# Side-chain replacements in a minibinder against HypA

The starting design is a 72-residue minibinder that sits against the hydrogenase maturation nickel metallochaperone HypA from Chlorobium phaeovibrioides, using an edge strand, a helix and nearby loops. All structures and outcomes here are computed predictions and may differ from real binding.

Target sequence: MLIFDVTCSSCLFSPGTFAREGSMYVVDDDGTRVRCMHPLEHKAIEAVLGKDAGVDIVKRRTGRQHQWLCFRCSGVSELDSQVDRVGCALCGSSVGRFFYDLDGRPCPSCGEGPMKVVETGLVS

Starting binder: MRVRVNVIRDSQGQRLGAITLRDAEGGEATFALPLPSEGMTRREALRYLRRLYREDPPSFLAAFREYLRARQ

Structure prediction before any mutation:
């Protein structure tokens, strides 16, 4: 997976880096999401669910999440749009965008931008 | 195939582990990986990264080949 940087071309605001595919996670017995590191997702799943976890349990306990930028507080949330409400986990605002949808848009910090999404040359 | 490990910083200054694969044809990819602890020393981080690769080289090689194919 390619890693991209997203930065305002005017004021240099940057919420961080991302992969367009997002990242896999596994939910532990306490309900906590544990990020799965690419290309070792299977090891992360085994560490949380055990080596003998059945296919149905793995499917129920895994998902894919993407970074979402809150325009109200500049907080970053990791959201799975299949199961999460799309909104800020920090302040509750629904006004924001996924990182992969920021390219060419106005900067939420300075109002100008445009935001630029550029390859870092790194893989994840 | 050559494999190198390093600690790098992203654009936010956050430390990341780096595993670089390079084949005989000059194809190269650097995998950026979170480190398990903020307090991990460079020596501990390099040891951790070498262990990660050694535990499952085929997964890294498959991702490396997929990356190189996608760049063509």
């Amino acid at each position: 997976m390619l890693i991209f940087d997203v930065t305002c071309s005017s004021c240099l605001f940057s919420p961080g880096t991302f992969a367009r595919e997002g990242s896999m996670y596994v939910v532990d017995d306490d309900g906590t999401r544990v990020r799965c590191m690419h290309p070792l997702e299977h090891k992360a799943i085994e560490a949380v669910l055990g080596k003998d976890a059945g296919v149905d349990i793995v499917k129920r306990r895994t998902g894919r999440q993407h970074q979402w930028l809150c325009f109200r507080c500049s907080g970053v949330s990791e959201l799975d749009s299949q199961v999460d409400r799309v909104g800020c986990a920090l302040c509750g605002s629904s006004v924001g965008r996924f990182f992969y949808d920021l390219d060419g848009r106005p900067c939420p910090s300075c109002g100008e931008g445009p935001m630029k999404v550029v390859e870092t040359g790194l893989v994840s | 195939m050559r494999v190198r490990v390093n600690v790098i910083r992203d654009s936010q200054g956050q430390r990341l582990g780096a595993i670089t694969l390079r084949d005989a044809e000059g194809g190269e990819a650097t995998f950026a990986l979170p480190l398990p602890s903020e307090g991990m020393t460079r020596r501990e981080a390099l040891r951790y990264l070498r262990r990660l690769y050694r535990e499952d080289p085929p997964s890294f090689l498959a991702a490396f080949r997929e990356y190189l194919r996608a760049r063509q």

The binder's third strand pairs with the target's C-terminal tail. T30 and A32 form backbone hydrogen bonds with target V123 and, with I8, lie against target L122, while F31 rests on V123. Binder L33, P34, L52, D56, F60 and A63 cover the target stretch from M37 to K43. Further along the helix, Y67 meets target L2 and V123, and R71 forms a salt bridge with target E119. In a binder loop, S11 and Q12 hydrogen-bond to target D5 and S14, respectively.

Each round is compared with the baseline, the best design up to that point.

## Round 1: Y48V/S59D

Y48V/S59D ranks far worse, and no reliable complex is predicted. In the baseline helix, Y48 only grazes target M37, and S59 grazes target P39, L40 and H42. Removing a large ring or placing charge beside this largely nonpolar patch could be responsible. The starting design remains the baseline.

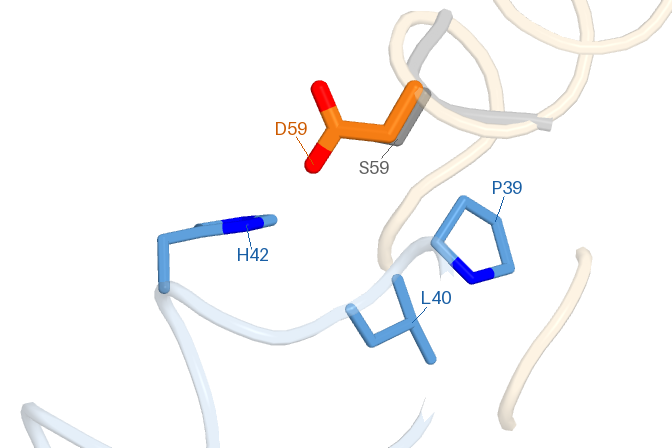
S59D overlaid on the earlier pose near target P39, L40 and H42, with old side chains gray, new ones orange and target residues blue. Throughout, dashed lines are the polar contacts of just the one model drawn; only those that persist from model to model count as bonds in the text.

## Round 2: Q12L/F60W/A63T

Q12L/F60W/A63T ranks about level with the baseline and is not retained. Leucine at 12 still touches target G16 but gives up the hydrogen bonds to target S14, and binder S11 loses its bond to target D5. On the helix, W60 extends its reach to target M37, and T63 hydrogen-bonds to target H38. These gains and losses may cancel.

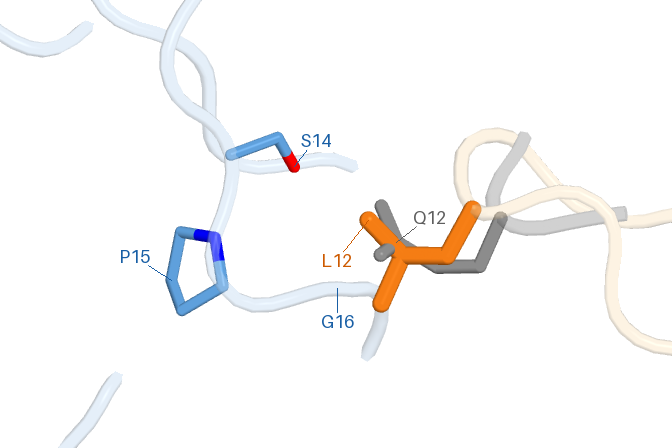
Q12L beside target S14, P15 and G16.

## Round 3: L46K/D56E/A70S

L46K/D56E/A70S is predicted to strengthen binding and becomes the baseline. Helix positions 46 and 70 have no persistent target contact before or after. The longer E56 stays against target L40 and K43, and exchanges a hydrogen bond to target H42 for packing. Its extra methylene may suit this surface, but the three replacements cannot be separated.

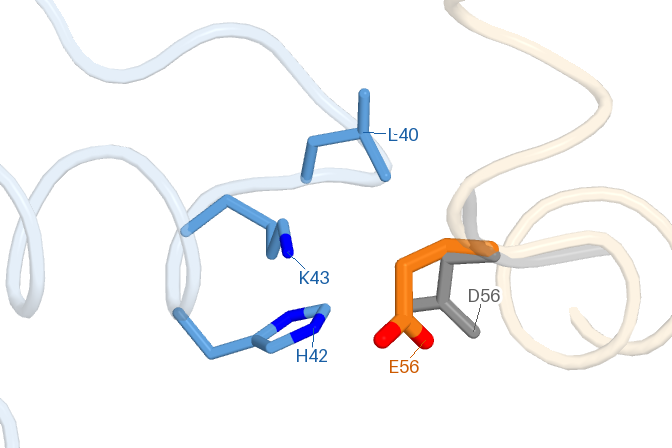
D56E beside target L40, H42 and K43.

## Round 4: F31E/P34H/A63G

F31E/P34H/A63G is a large predicted loss, with no dependable placement on the target. The replaced residues all made nonpolar contacts: F31 with target V123, P34 with target M37 and A63 with target P39. Charge on the pairing strand, a looser loop and a helix-destabilizing glycine are all plausible causes.

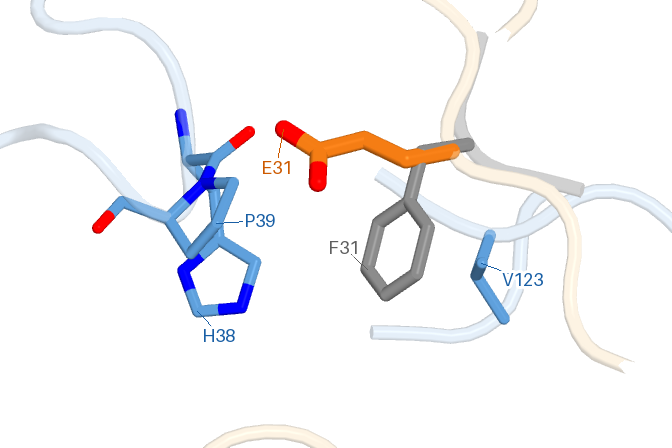
F31E overlaid on the earlier pose, with target H38, P39 and V123.

## Round 5: T30I/P57A

T30I/P57A is superior by the score and is carried forward. Isoleucine preserves the strand's backbone bond to target V123 and offers target L122 a fully nonpolar neighbor. Position 57 stays clear of the target, though removing proline may steady the helix. Either could contribute, and the gain comes despite binder L52 losing contact with target M37.

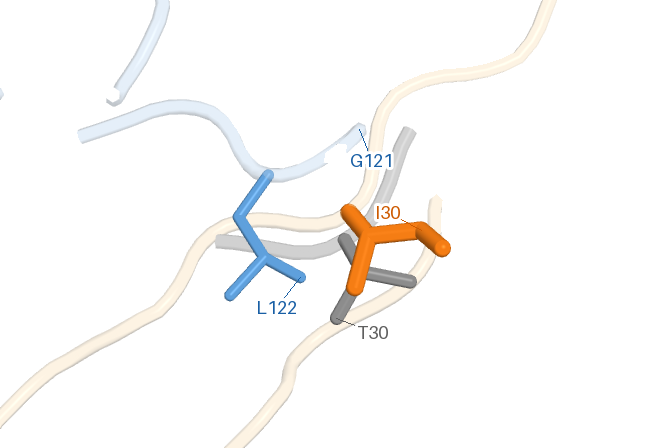
T30I next to target G121 and L122.

## Round 6: I30M/F31H

I30M/F31H leaves predicted binding essentially unchanged, so the baseline stands. Methionine maintains the contacts with target L122 and V123. Histidine keeps a ring against V123 but loses the contact F31 has in this baseline with target P39, which binder S59 now touches. The strand appears to tolerate these fairly conservative replacements.

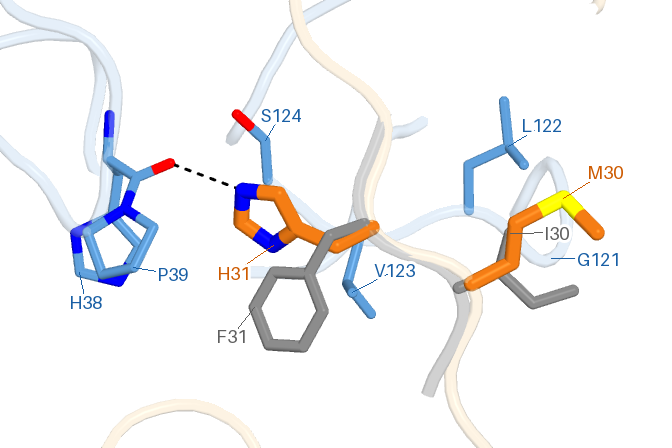
I30M/F31H with target H38, P39 and G121 to S124.

## Round 7: E55L/F60Q

E55L/F60Q is expected to hurt badly, and its position on the target becomes uncertain. E55 had only a marginal contact with target K43, whereas F60 covered target P39 and L40. A polar amide is probably a poor cover for those nonpolar residues, although losing an acid near the lysine may also matter.

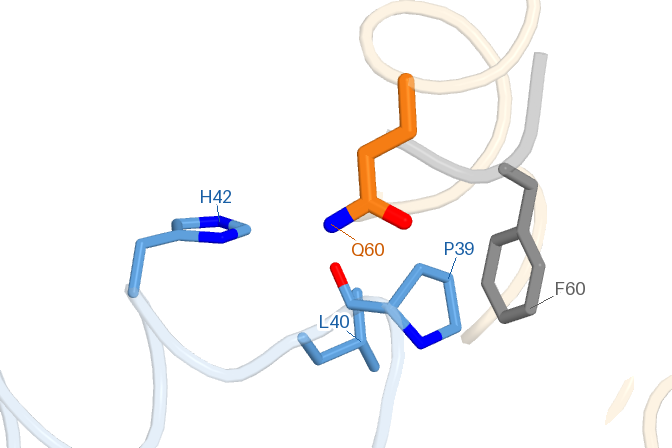
F60Q overlaid on the earlier pose, facing target P39, L40 and H42.

## Round 8: Q14A/E38P/F60L

Q14A/E38P/F60L is a predicted gain and forms the new baseline. Binder positions 14, in the second strand, and 38, in a loop, make no lasting target contact in either form. L60 keeps target P39 but lets go of target L40, while binder F31 picks up target S124 and binder L52 picks up target K43. The smaller leucine may let the surfaces settle differently, or proline may stiffen the loop.

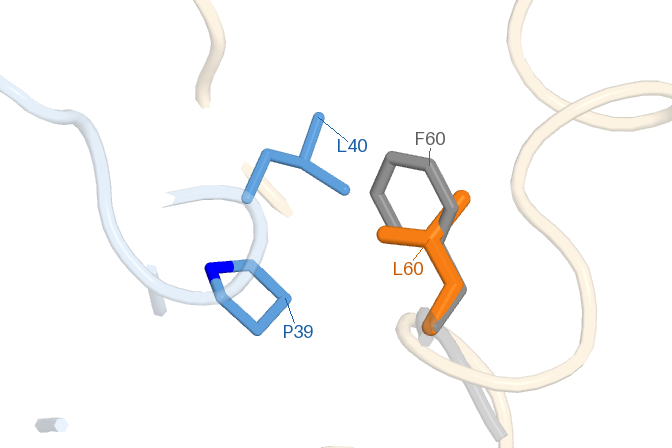
F60L against target P39 and L40.

## Round 9: Q12L/P34A/E56N

Q12L/P34A/E56N is inferior by the score and is dropped. Leucine at 12 lies against target S14 and G16 without hydrogen bonding, and A34 scarcely reaches target M37. In this baseline E56 forms a salt bridge with target K43; the shorter, neutral N56 retains only target L40, and binder L52 also loses K43. Since Q12L appeared in a neutral combination in round 2, the other two replacements are likelier causes.

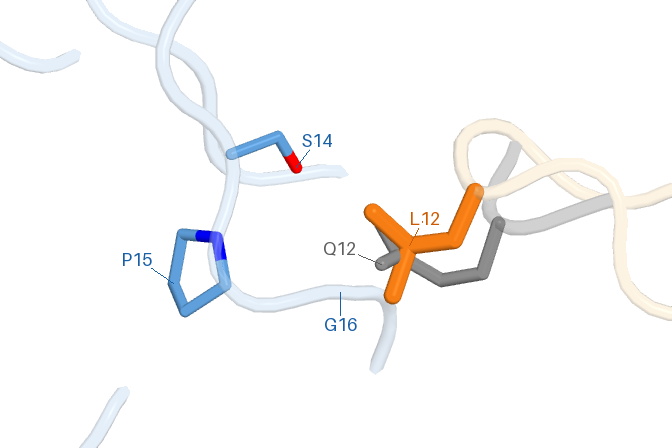
Q12L with target S14, P15 and G16.

## Round 10: A32I/E56D/A63I

A32I/E56D/A63I ranks much worse and yields no trustworthy pose. Branched side chains may crowd the spaces where alanines met target L122 and P39. Aspartate keeps the charge at 56 with less reach toward target K43, but the starting design docked with it, so it is unlikely to be the whole explanation.

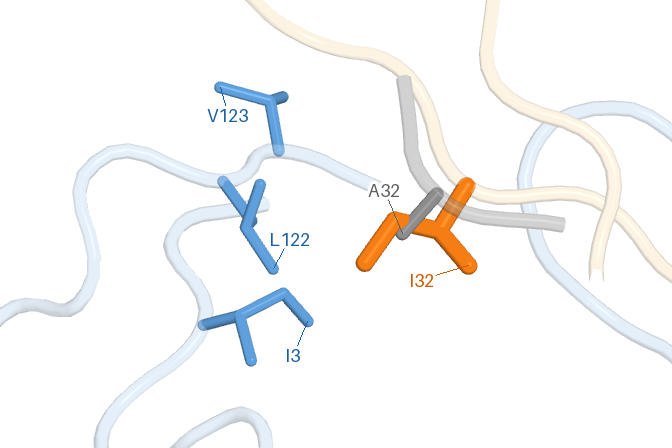
A32I near target I3, L122 and V123.

## Round 11: S11R/L52D/L60N

S11R/L52D/L60N is predicted to weaken binding sharply, leaving the binding mode unresolved. L52 lay against target L40 and K43, and L60 against target P39, so making both polar probably undermines the helix's hydrophobic face. Arginine is also much bulkier than the loop serine that bonded to target D5.

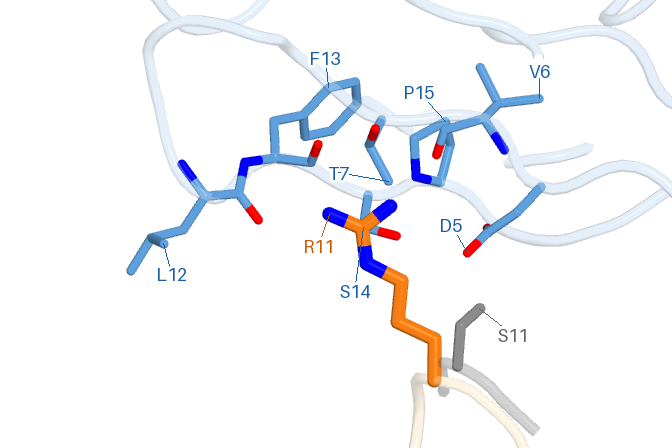
S11R overlaid on the earlier pose, near target D5 to T7 and L12 to P15.

## Round 12: S11H/Q12Y/Y67F

S11H/Q12Y/Y67F is far inferior by the score. H11 leaves target D5 for target S14, G16 and T17, and Y12 trades target S14 and G16 for a bond to the backbone of target P15. F67 preserves the tyrosine's packing. Binder F31 loses target S124 and binder A32 loses target L122, though A32 gains a bond to S124 and binder L33 reaches target L40. The bulkier loop may displace the strand.

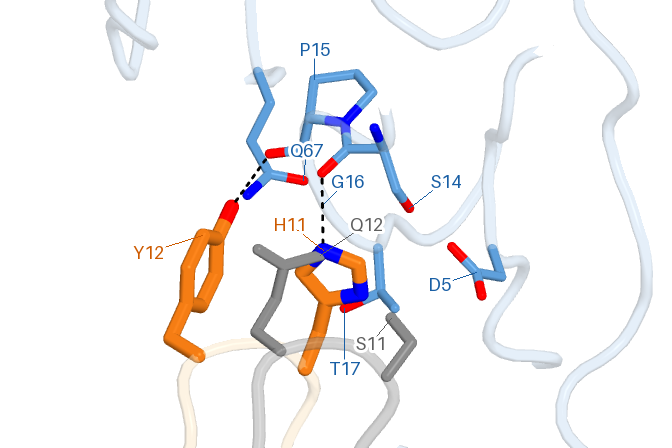
S11H/Q12Y among target D5, S14 to T17 and Q67.

## Round 13: Q12A/E56Q

Q12A/E56Q produces a large predicted loss. Alanine at 12 has no stable target contact, forfeiting S14 and G16. Q56 still lies against target L40 and K43 but cannot form the salt bridge, and binder L52 slips off K43. Glutamine is nearly the size of glutamate, which suggests that charge matters at 56, although the loop replacement may share the cost.

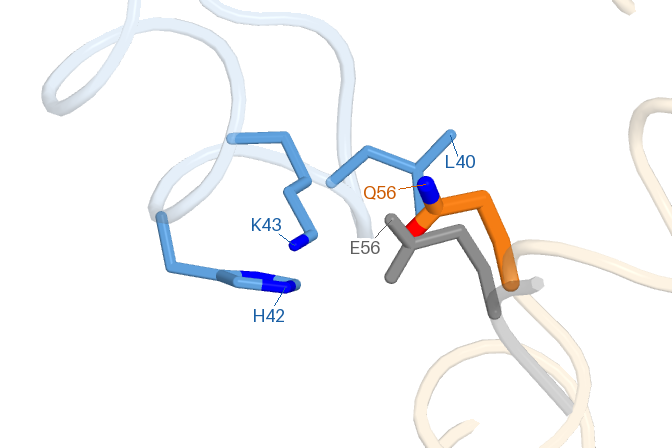
E56Q beside target L40, H42 and K43.

## Round 14: A32L/Y67I

A32L/Y67I is expected to hurt binding, although both positions keep their target partners. Elsewhere, binder I8 loses target L122, and binder S11 and Q12 lose hydrogen bonds to target D5 and S14. New contacts from binder L16, I30 and L33 to target M37, G121 and L40, respectively, do not compensate. Extra bulk at 32 may shift the binder along the tail.

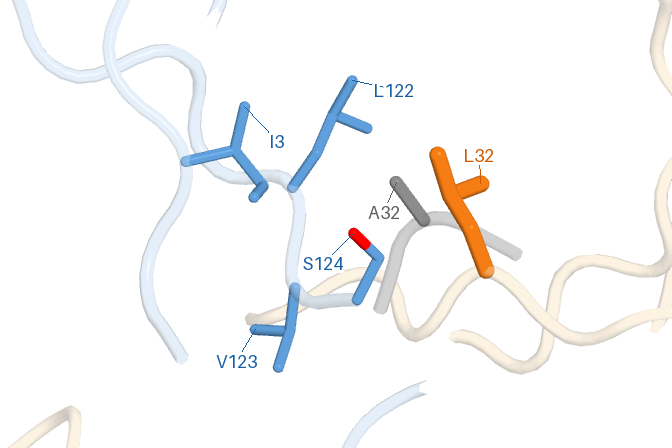
A32L with target I3, L122, V123 and S124.

## Round 15: Q12R/E56N/A63Q

Q12R/E56N/A63Q ranks far below the baseline. R12 spreads over target S14 to G16 and bonds to the backbone of target P15 instead of to S14. Q63 still touches target P39. As in round 9, binder N56 and L52 both lack contact with target K43, and here binder P34 also loses target M37. A weaker hold on this stretch may explain part of the loss.

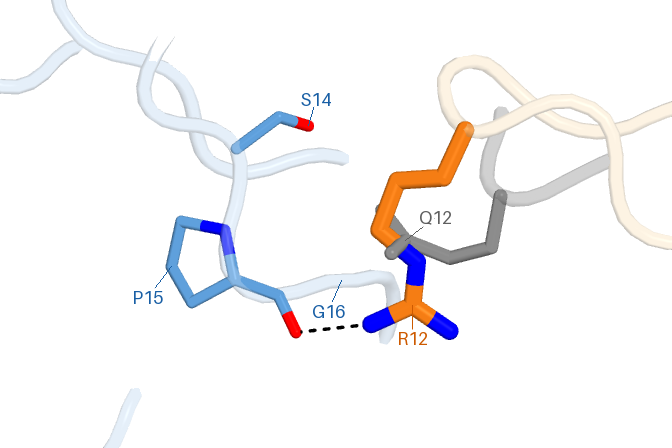
Q12R alongside target S14, P15 and G16.

## Round 16: S11P/A32V/E55T

S11P/A32V/E55T is a predicted loss. Proline rests on target T17 in place of the serine's bond to target D5, and binder Q12 loses target G16. V32 keeps the alanine's contacts. In this baseline E55 also forms a salt bridge with target K43, whereas T55 has no regular target contact. The missing polar interactions are a plausible cause.

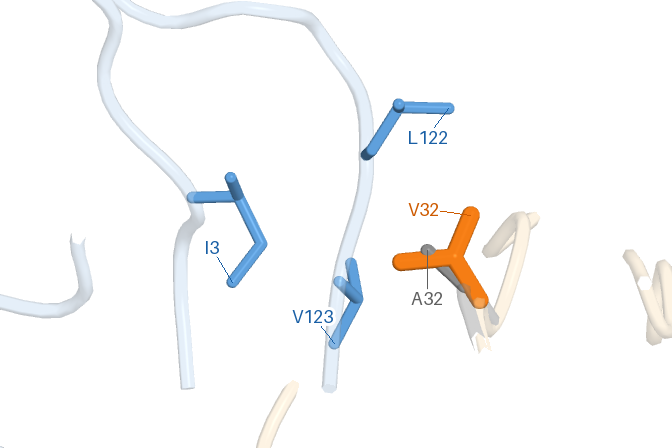
A32V close to target I3, L122 and V123.

## Round 17: F31K/E56D

F31K/E56D is predicted to weaken binding greatly, and no well-defined complex emerges. Lysine replaces the ring that lay on target V123 and S124 with a flexible, charged chain, while the shorter acid at 56 may reach target K43 less well. The result echoes round 4, which also put charge at 31.

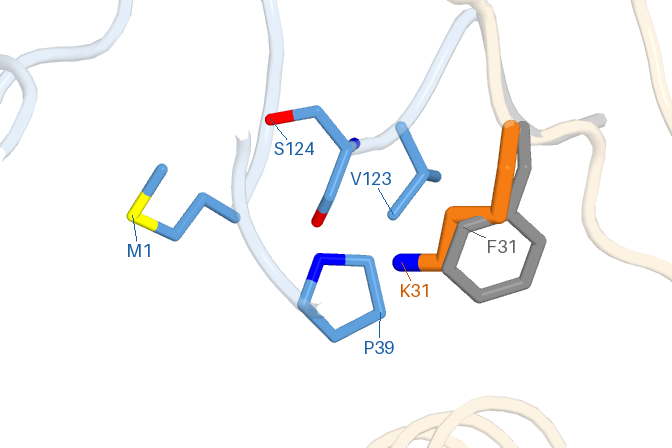
F31K overlaid on the earlier pose, with target M1, P39, V123 and S124.

## Round 18: A29Y/F31E/L33I

A29Y/F31E/L33I ranks far worse, without a credible docked arrangement. All three lie on the pairing strand, where A29 and L33 only brush target V123 and L40, respectively. Their replacements could disturb the strand, but the feature shared with rounds 4 and 17 is a charge in place of the F31 ring.

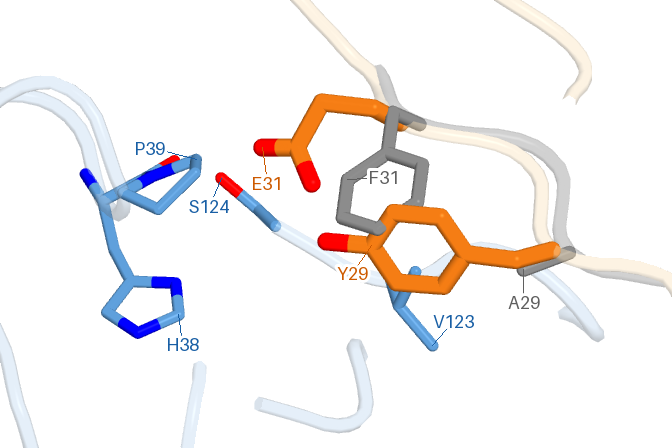
A29Y/F31E overlaid on the earlier pose, near target H38, P39, V123 and S124.

## Final design

The best design is the round 8 baseline, carrying Q14A/T30I/E38P/L46K/D56E/P57A/F60L/A70S. It ranks far better than the start, and its interface is predicted with confidence.

Final binder: MRVRVNVIRDSQGARLGAITLRDAEGGEAIFALPLPSPGMTRREAKRYLRRLYREEAPSLLAAFREYLRSRQ

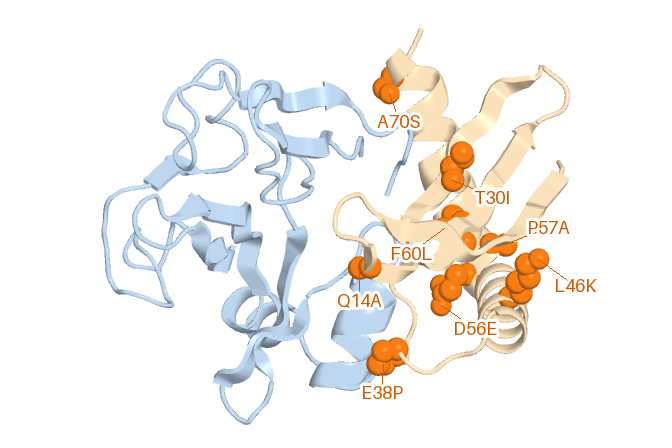
The final complex, with the target pale blue, the binder pale orange and side chains that differ from the start as orange spheres.

## What the target favors

Because every round combines replacements, preferences at single positions are inferences. The predictions favor a binder strand paired with target V123, with isoleucine or methionine at 30, an uncharged ring at 31 and a small alanine at 32, supported by binder I8 against target L122.

Over target M37, P39 and L40, they favor nonpolar binder residues: proline at 34, leucine at 52, leucine or an aromatic at 60, and a small side chain at 63, where threonine is tolerated. Glutamates at 55 and 56 suit target K43. At the edges, the best design retains binder S11 and Q12 for hydrogen bonds to target D5 and S14, Y67 against target L2 and V123, and R71 opposite target E119.

The predictions argue against charge at binder position 31, added bulk at 32, polar residues at 52 or 60, neutral or shorter side chains at 56, and large side chains in the loop at 11 and 12.